The binder covers a surface made mostly of loops on a GIY-YIG nuclease family protein from Alphaproteobacteria. Valine, proline and glycine residues form a largely nonpolar patch, and next to it runs an aspartate-bearing loop from near the C-terminus.

The target sequence is: MIVFTENYTELPAVPGAYILIVDLAEKTVLTIRKFQGTVLEPGRYAYFGSARGPGGIKARCRRHLRKDKKLHWHIDHLTTRASSLGVAAYPGGNECQLASSLLADTTSEIPVPGFGSSDCKTCKSHLFRISAKTDIENIVRINDDITPKAG

The binder is a nanobody of 123 residues, which starts as: QVQLVETGGGLVQAGGSLRLSCVASGGTFLILFTGWFRQAPGKERDFVAGIARRRGRTYYQDSVKGRFTISRDNAKNTVYLQMNSLKPEDTAVYYCKAVVVDEGGPGVFYDVWGRGTLVTVSS

This is the structural model for those sequences.
Amino acid sequence: MIVFTENYTELPAVPGAYILIVDLAEKTVLTIRKFQGTVLEPGRYAYFGSARGPGGIKARCRRHLRKDKKLHWHIDHLTTRASSLGVAAYPGGNECQLASSLLADTTSEIPVPGFGSSDCKTCKSHLFRISAKTDIENIVRINDDITPKAG
Amino acid sequence: QVQLVETGGGLVQAGGSLRLSCVASGGTFLILFTGWFRQAPGKERDFVAGIARRRGRTYYQDSVKGRFTISRDNAKNTVYLQMNSLKPEDTAVYYCKAVVVDEGGPGVFYDVWGRGTLVTVSS
Repeated sequence: MIVFTENYTELPAVPGAYILIVDLAEKTVLTIRKFQGTVLEPGRYAYFGSARGPGGIKARCRRHLRKDKKLHWHIDHLTTRASSLGVAAYPGGNECQLASSLLADTTSEIPVPGFGSSDCKTCKSHLFRISAKTDIENIVRINDDITPKAG
Repeated sequence: QVQLVETGGGLVQAGGSLRLSCVASGGTFLILFTGWFRQAPGKERDFVAGIARRRGRTYYQDSVKGRFTISRDNAKNTVYLQMNSLKPEDTAVYYCKAVVVDEGGPGVFYDVWGRGTLVTVSS
């Protein structure tokens, strides 16, 4: 079973996908030009990302888990403000395919259309607002590229 | 414990082809991803190509796309790297790597590496 971790040393240094679970305790205003003035309400958010560069998932998510960074990526506006932040790794996975499972889930919301999905032709967003009770690992399991079918 | 053994390295002229094999054997661990990395003298070990467990999704470093093909044979627990149109800059020790979780465990990943196989591409 894949679990969310705050410890980057537990993450694999291979390409693939990952899911960030970001808890925001306070309203967060996005100062990103594309989404200027958008307000994220307090709550739990799931972000679907990919890592194809040097160091793979481990290196990419090590940066996401740091609070002391300049705001370069859209997701930095959330991760630097997070009251809680966790990462689930999907070695060899595809973030668009994982996100599509959550798009089909009627209990999730898309607060910022187009967020994190500029390279994806099929997803409305890679950022979702979800319930604290949402079992996101179970929801995405059918579309992940690593979990064996349950026998 | 999972063990990985690479074969197929050797000397080849530029423009030639080699096929590397990575055979997995051992215990009851779950292999989630198998990849090839390479290390040229004086350089860090770099990702080359990889394949995911469930649906066989593949990944390639940009410098090898169109020339290298990763594939697998589950019946033989083997992952292959077909290397075509080889260039002198492909010269390196090629390592197989598996990302593993313990069967039934808490989902902590760990890496298993092979010993490596040398590929030399002469000009």

Numbering is sequential along each chain and follows no antibody scheme. All structures here are computed, and each outcome comes from comparing predicted interfaces, with nothing measured. Each trial edits the best design so far, which I call the reference.

We begin with p.Lys97Leu, at the base of CDR3, and the predicted verdict is beneficial. The lysine donates a hydrogen bond to the backbone of target Ala13 and lies against Val14, whereas leucine only grazes Val14. Since contact is lost, the gain may come from no longer holding a charge beside a nonpolar surface. Leu97 is carried forward.

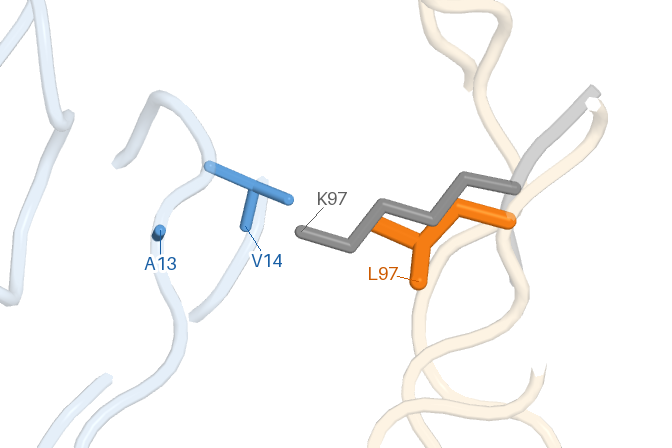
Binder edit p.Lys97Leu beside target Ala13 and Val14, with the old side chain gray, the new one orange and target residues blue. Each close-up shows one of several predicted models, with close polar atoms joined by dashes; the text counts only contacts that most of the models share.

Next, p.Arg57Met in CDR2 weakens predicted affinity. Arg57 forms a salt bridge with target Asp145, hydrogen-bonds to target Gln97 and rests on Asn94. Methionine keeps much of the length but makes only glancing contacts, and binder Leu32 and Arg54 lose contacts too. This polar site probably needs the charged end of the arginine, which stays.

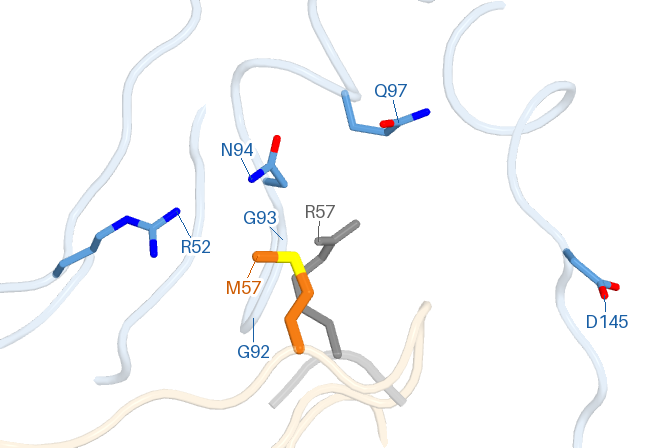
The p.Arg57Met site, with target Asn94, Gln97 and Asp145.

With p.Phe109Ile in CDR3, the binder is expected to fall far short of the reference. The phenylalanine ring sits among target Ile2, Pro12, Ala89 and Pro91. The variant cannot be placed reliably on the target, so I can only infer that a shorter, branched side chain fails to span this hydrophobic cluster.

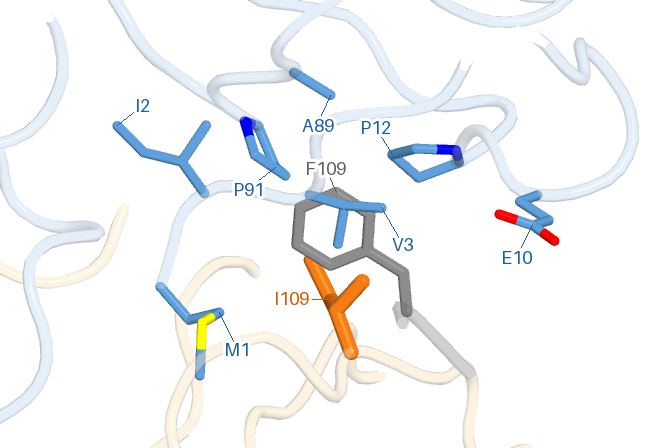
Edit p.Phe109Ile among target Ile2, Pro12, Ala89 and Pro91.

The modelled grip of the p.Phe33Tyr variant is far looser than that of the reference. In CDR1, Phe33 lies across target Val14, Pro15, Pro91 and Gly92, and tyrosine keeps these contacts except for Pro15. That is a small change for so large a penalty. Perhaps the hydroxyl finds neither room nor a hydrogen-bonding partner here.

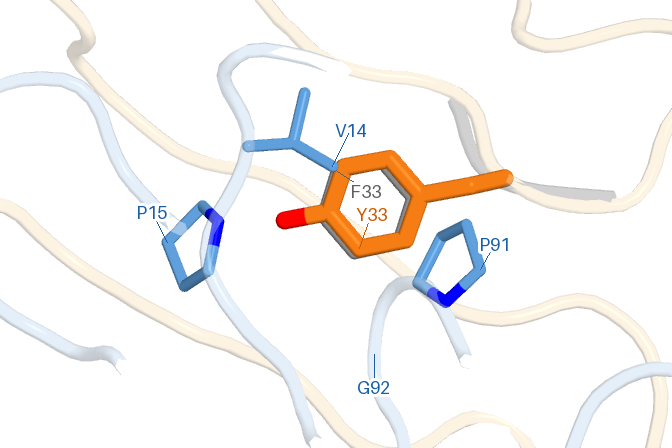
Edit p.Phe33Tyr against target Val14, Pro15, Pro91 and Gly92.

The p.Tyr59Arg variant is predicted to bind much less avidly than the reference. Tyr59, in CDR2, leans on target Pro15, Arg52 and Gly92 and hydrogen-bonds to the backbone of Gly92 and Gly93. With arginine, no dependable binding mode emerges. Losing the ring and bringing a positive charge near target Arg52 are both plausible causes.

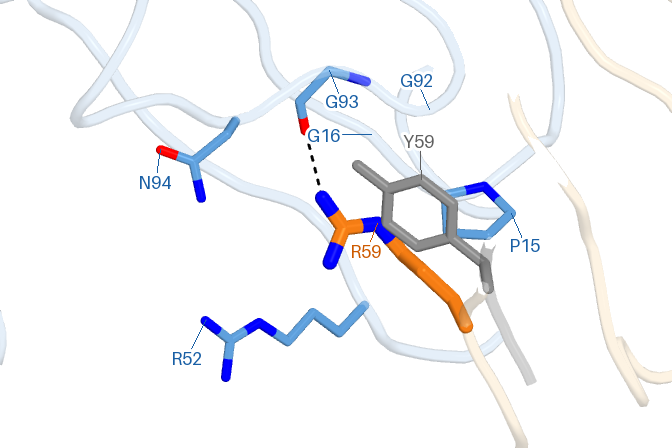
Edit p.Tyr59Arg with target Pro15, Arg52, Gly92 and Gly93.

For p.Leu32Phe in CDR1, the computed verdict is strongly detrimental. Leucine rests against target Ile146, but the ring meets Pro148 instead, while binder Val108 picks up target Glu10. My reading is that the larger side chain does not fit where leucine sits, and that its new contact is a poor substitute.

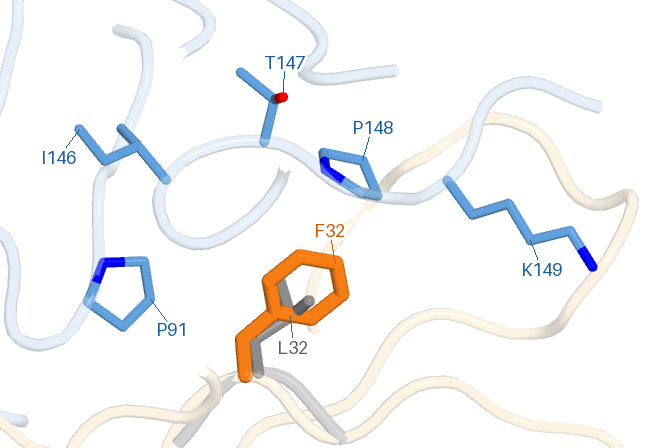
The p.Leu32Phe site, with target Pro91, Ile146 and Pro148.

Taken together, p.Ala52Asn, p.Arg55Tyr and p.Phe109Tyr lower predicted affinity. Binder Asn52 adds a hydrogen bond to the backbone of target Gly92. Binder Tyr55, however, merely lies against target Asp145, giving up the arginine's salt bridge there and its hydrogen bonds to the backbone of Ile142, Asn143 and Asp144. The neighbouring binder Arg54 also loses its bonds to the target backbone, and Tyr109 lets go of target Pro12. I suspect the loosened hold on the acidic loop, but the edits cannot be judged separately, and none is kept.

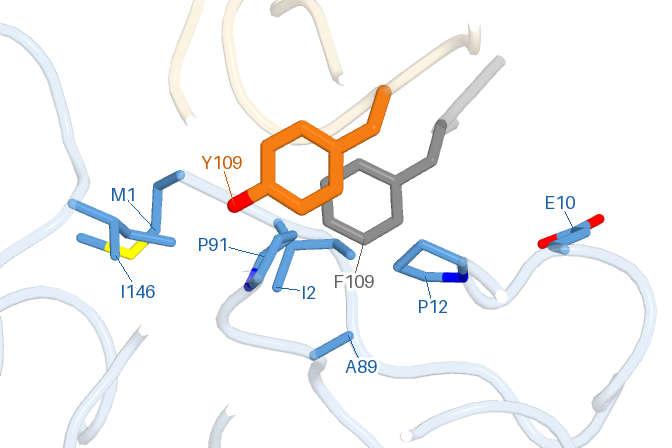
Edit p.Phe109Tyr among target Ile2, Pro12, Ala89 and Pro91.

With p.Leu32Ile, the binder is expected to track the reference closely. Isoleucine retains target Ile146 and reaches Pro91. Elsewhere, binder Arg55 and Tyr59 gain some packing, while Leu30 loses target Pro148. An aliphatic side chain of this size seems to serve whichever way it branches, and the reference keeps leucine.

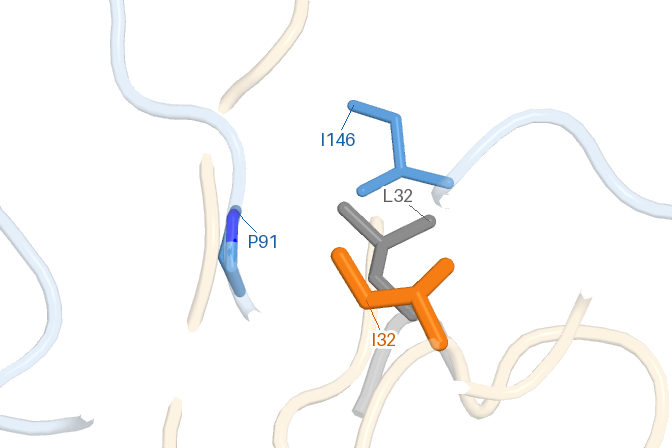
Edit p.Leu32Ile beside target Pro91 and Ile146.

The p.Gly107Met variant has a tighter modelled grip than the reference. This CDR3 glycine only brushes target Met1 and Val3, whereas methionine settles against Met1, Ile2 and Val3. A flexible, nonpolar side chain suits that hydrophobic N-terminus, and the added burial apparently outweighs the loss of the salt bridge between binder Arg54 and target Asp144. Met107 joins Leu97 in the reference.

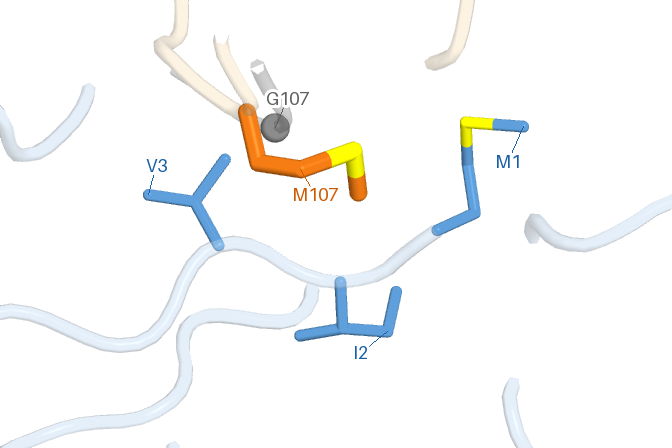
Edit p.Gly107Met with target Met1, Ile2 and Val3.

The p.Arg57Gln variant is predicted to bind less avidly than this new reference. Glutamine skims target Gly92 and gives up the contacts with target Asn94, Gln97 and Asp145, and binder Arg54 again loses bonds to the target backbone. A polar, neutral replacement thus falls short just as methionine does, which points to the charge and reach of arginine.

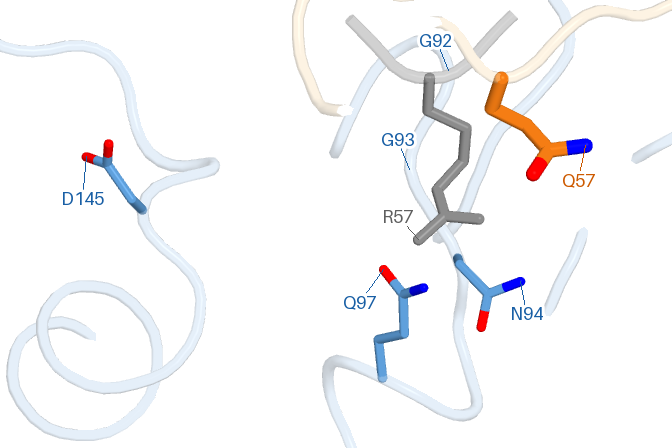
The p.Arg57Gln site, with target Gly92, Asn94, Gln97 and Asp145.

On p.Val108Ser in CDR3, the predicted verdict is heavily detrimental. Valine makes only marginal contact with target Val3 and serine has no lasting partner, while binder Arg54 even regains target Asp144. The contacts do not explain so large a loss. Valine may help to shape the loop that presents binder Met107 and Phe109.

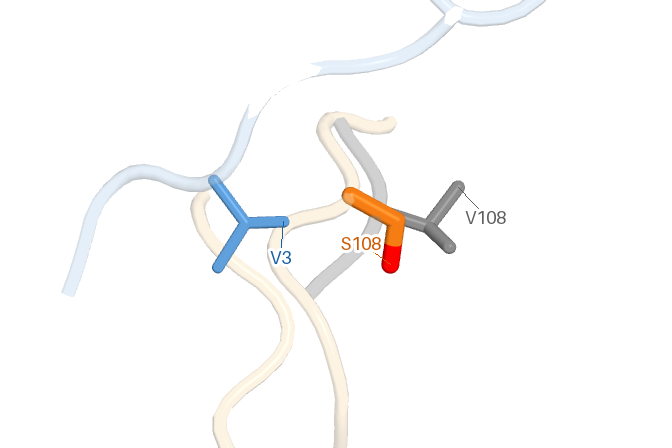
Edit p.Val108Ser near target Val3.

Also in CDR3, p.Asp102Pro leaves predicted affinity about where it is. Neither residue stays in touch with the target. Binder Arg54 recovers its salt bridge to target Asp144, and Tyr59 loses contact with target Arg52. The loop seems to accept a proline here without profiting from it, so the reference is unchanged.

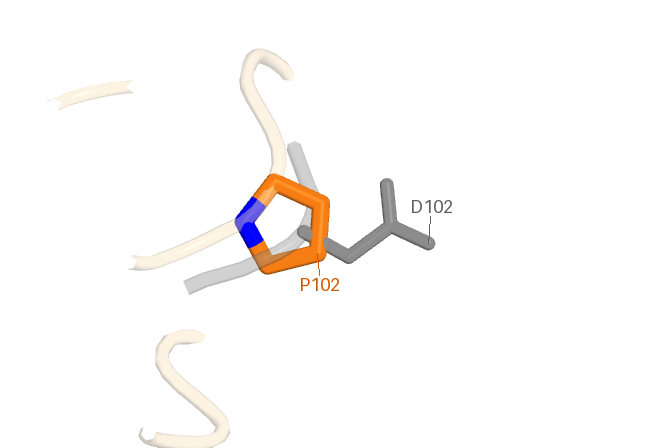
Edit p.Asp102Pro, with no target residue near enough to be drawn.

With p.Leu30Ile, p.Tyr59Arg and p.Met107Tyr combined, the binder is expected to underperform the reference by a wide margin. In the reference, binder Leu30 touches target Met1 and Pro148, Tyr59 holds the target's Gly92 loop, and Met107 covers its N-terminus. The variant's placement is too uncertain to read contacts from. Since p.Tyr59Arg does the same alone, it could account for the result, which tells us little about the other two edits.

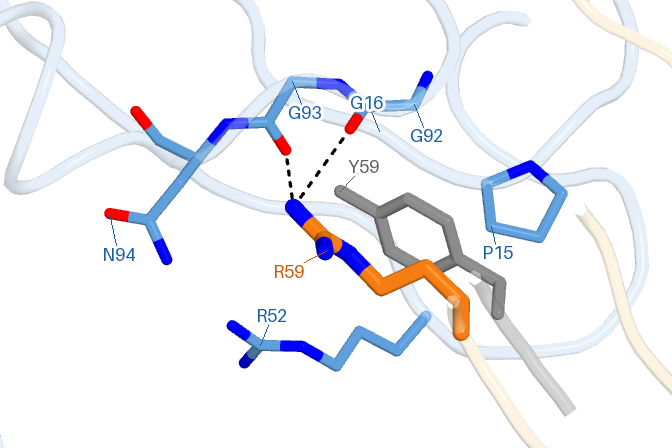
Edit p.Tyr59Arg facing target Pro15, Gly16, Arg52 and Gly92.

The computed grip of the p.Leu97Pro variant is much looser than that of the reference. Leucine has only its light touch on target Val14 to lose, yet with proline no trustworthy complex is found. The cause is probably within the nanobody: this position normally lies in a β-strand, where proline would remove a backbone hydrogen-bond donor and strain the approach to CDR3.

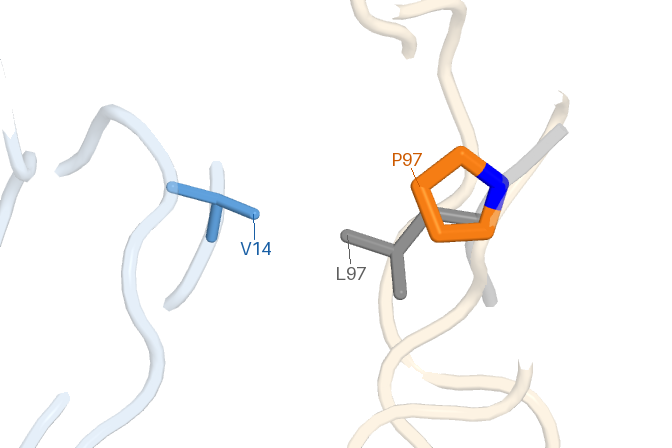
Edit p.Leu97Pro near target Val14, with the variant laid onto the earlier design's pose.

The variant carrying p.Tyr59Phe, p.Asp102Pro and p.Glu103Pro is predicted to bind more avidly than the reference. Phe59 forfeits the tyrosine's hydrogen bonds and its contact with target Arg52, but keeps Pro15 and Gly92 and adds Gly16. Positions 102 and 103 have no persistent target contact before or after. Nearby, though, binder Gly105 gains a main-chain hydrogen bond with target Met1. In CDR2, Arg54 regains target Asp144 while losing Ile146, and Arg55 packs against target Asp145.

The prolines may stiffen CDR3 in a useful shape, but p.Asp102Pro alone makes little difference and the other edits are not isolated, so the credit belongs to the set. All three are carried forward.

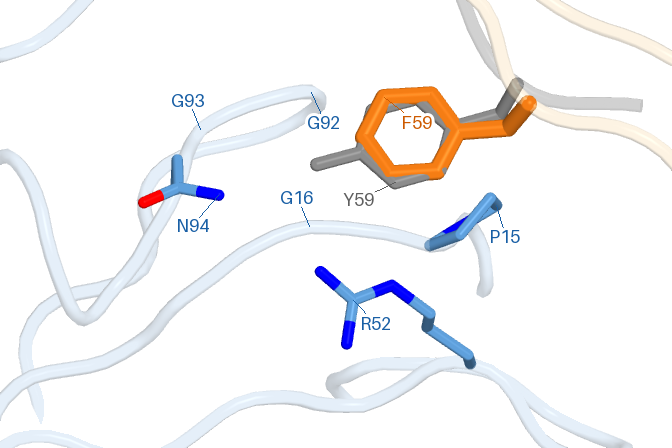
Edit p.Tyr59Phe with target Pro15, Gly16, Arg52 and Gly92.

For p.Leu30Pro in CDR1, the computed verdict is detrimental. Leucine lies against target Pro148, and proline holds no stable contact. Binder Val99 also loses target Pro12 and Met107 loses its packing against target Met1, although Arg55 gains a hydrogen bond to target Gln97. Shorter reach or an altered loop shape could be responsible, and Leu30 stays.

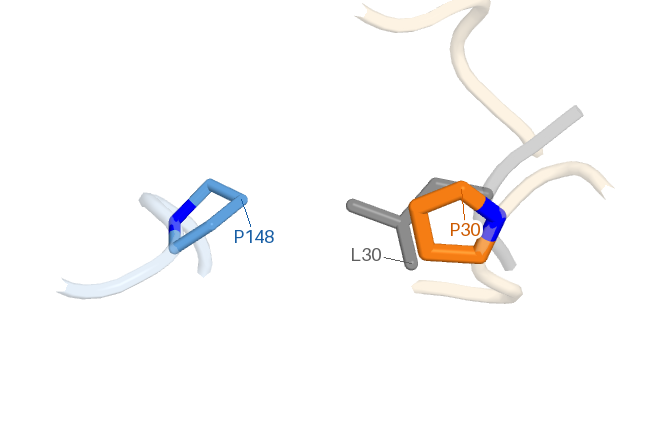
Edit p.Leu30Pro beside target Pro148.

The best design overall therefore carries p.Tyr59Phe, p.Lys97Leu, p.Asp102Pro, p.Glu103Pro and p.Gly107Met. It is predicted to bind far better than the starting nanobody, and its interface is modelled with confidence.

Its sequence is: QVQLVETGGGLVQAGGSLRLSCVASGGTFLILFTGWFRQAPGKERDFVAGIARRRGRTFYQDSVKGRFTISRDNAKNTVYLQMNSLKPEDTAVYYCLAVVVPPGGPMVFYDVWGRGTLVTVSS

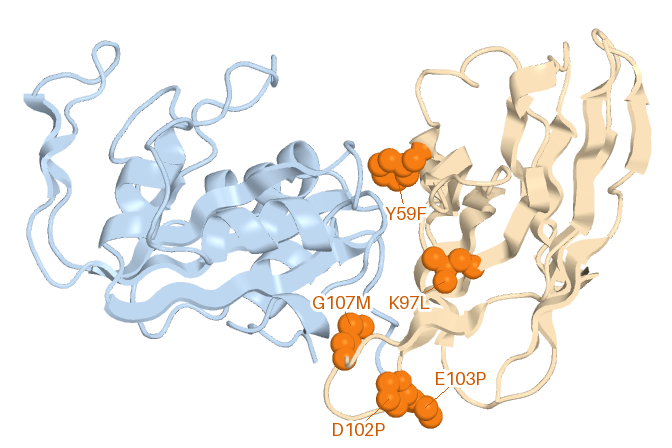
The whole final complex, with the target pale blue, the binder pale orange and the side chains that differ from the start as orange spheres.

For this target, the predictions favor aromatic rings over the nonpolar patch and positive charge along the acidic loop. Binder Phe33, Phe59 and Phe109 cover the surface around target Pro12, Val14, Pro15, Pro91 and Gly92, with tyrosine also workable at 59. Binder Arg54, Arg55 and Arg57 engage target Asp144, Asp145 and the nearby backbone, although only Arg57 is tested alone. Around these, the preference is for leucine at binder positions 30 and 97, leucine or isoleucine at 32, valine at 108, and methionine at 107 to meet the target's N-terminus. Prolines are accommodated at 102 and 103, away from the interface.

The predictions argue against adding a hydroxyl at binder position 33, putting a bulky ring at 32, removing the charge at 57, giving up the ring at 59 or 109, and placing serine at 108 or proline at 30 or 97.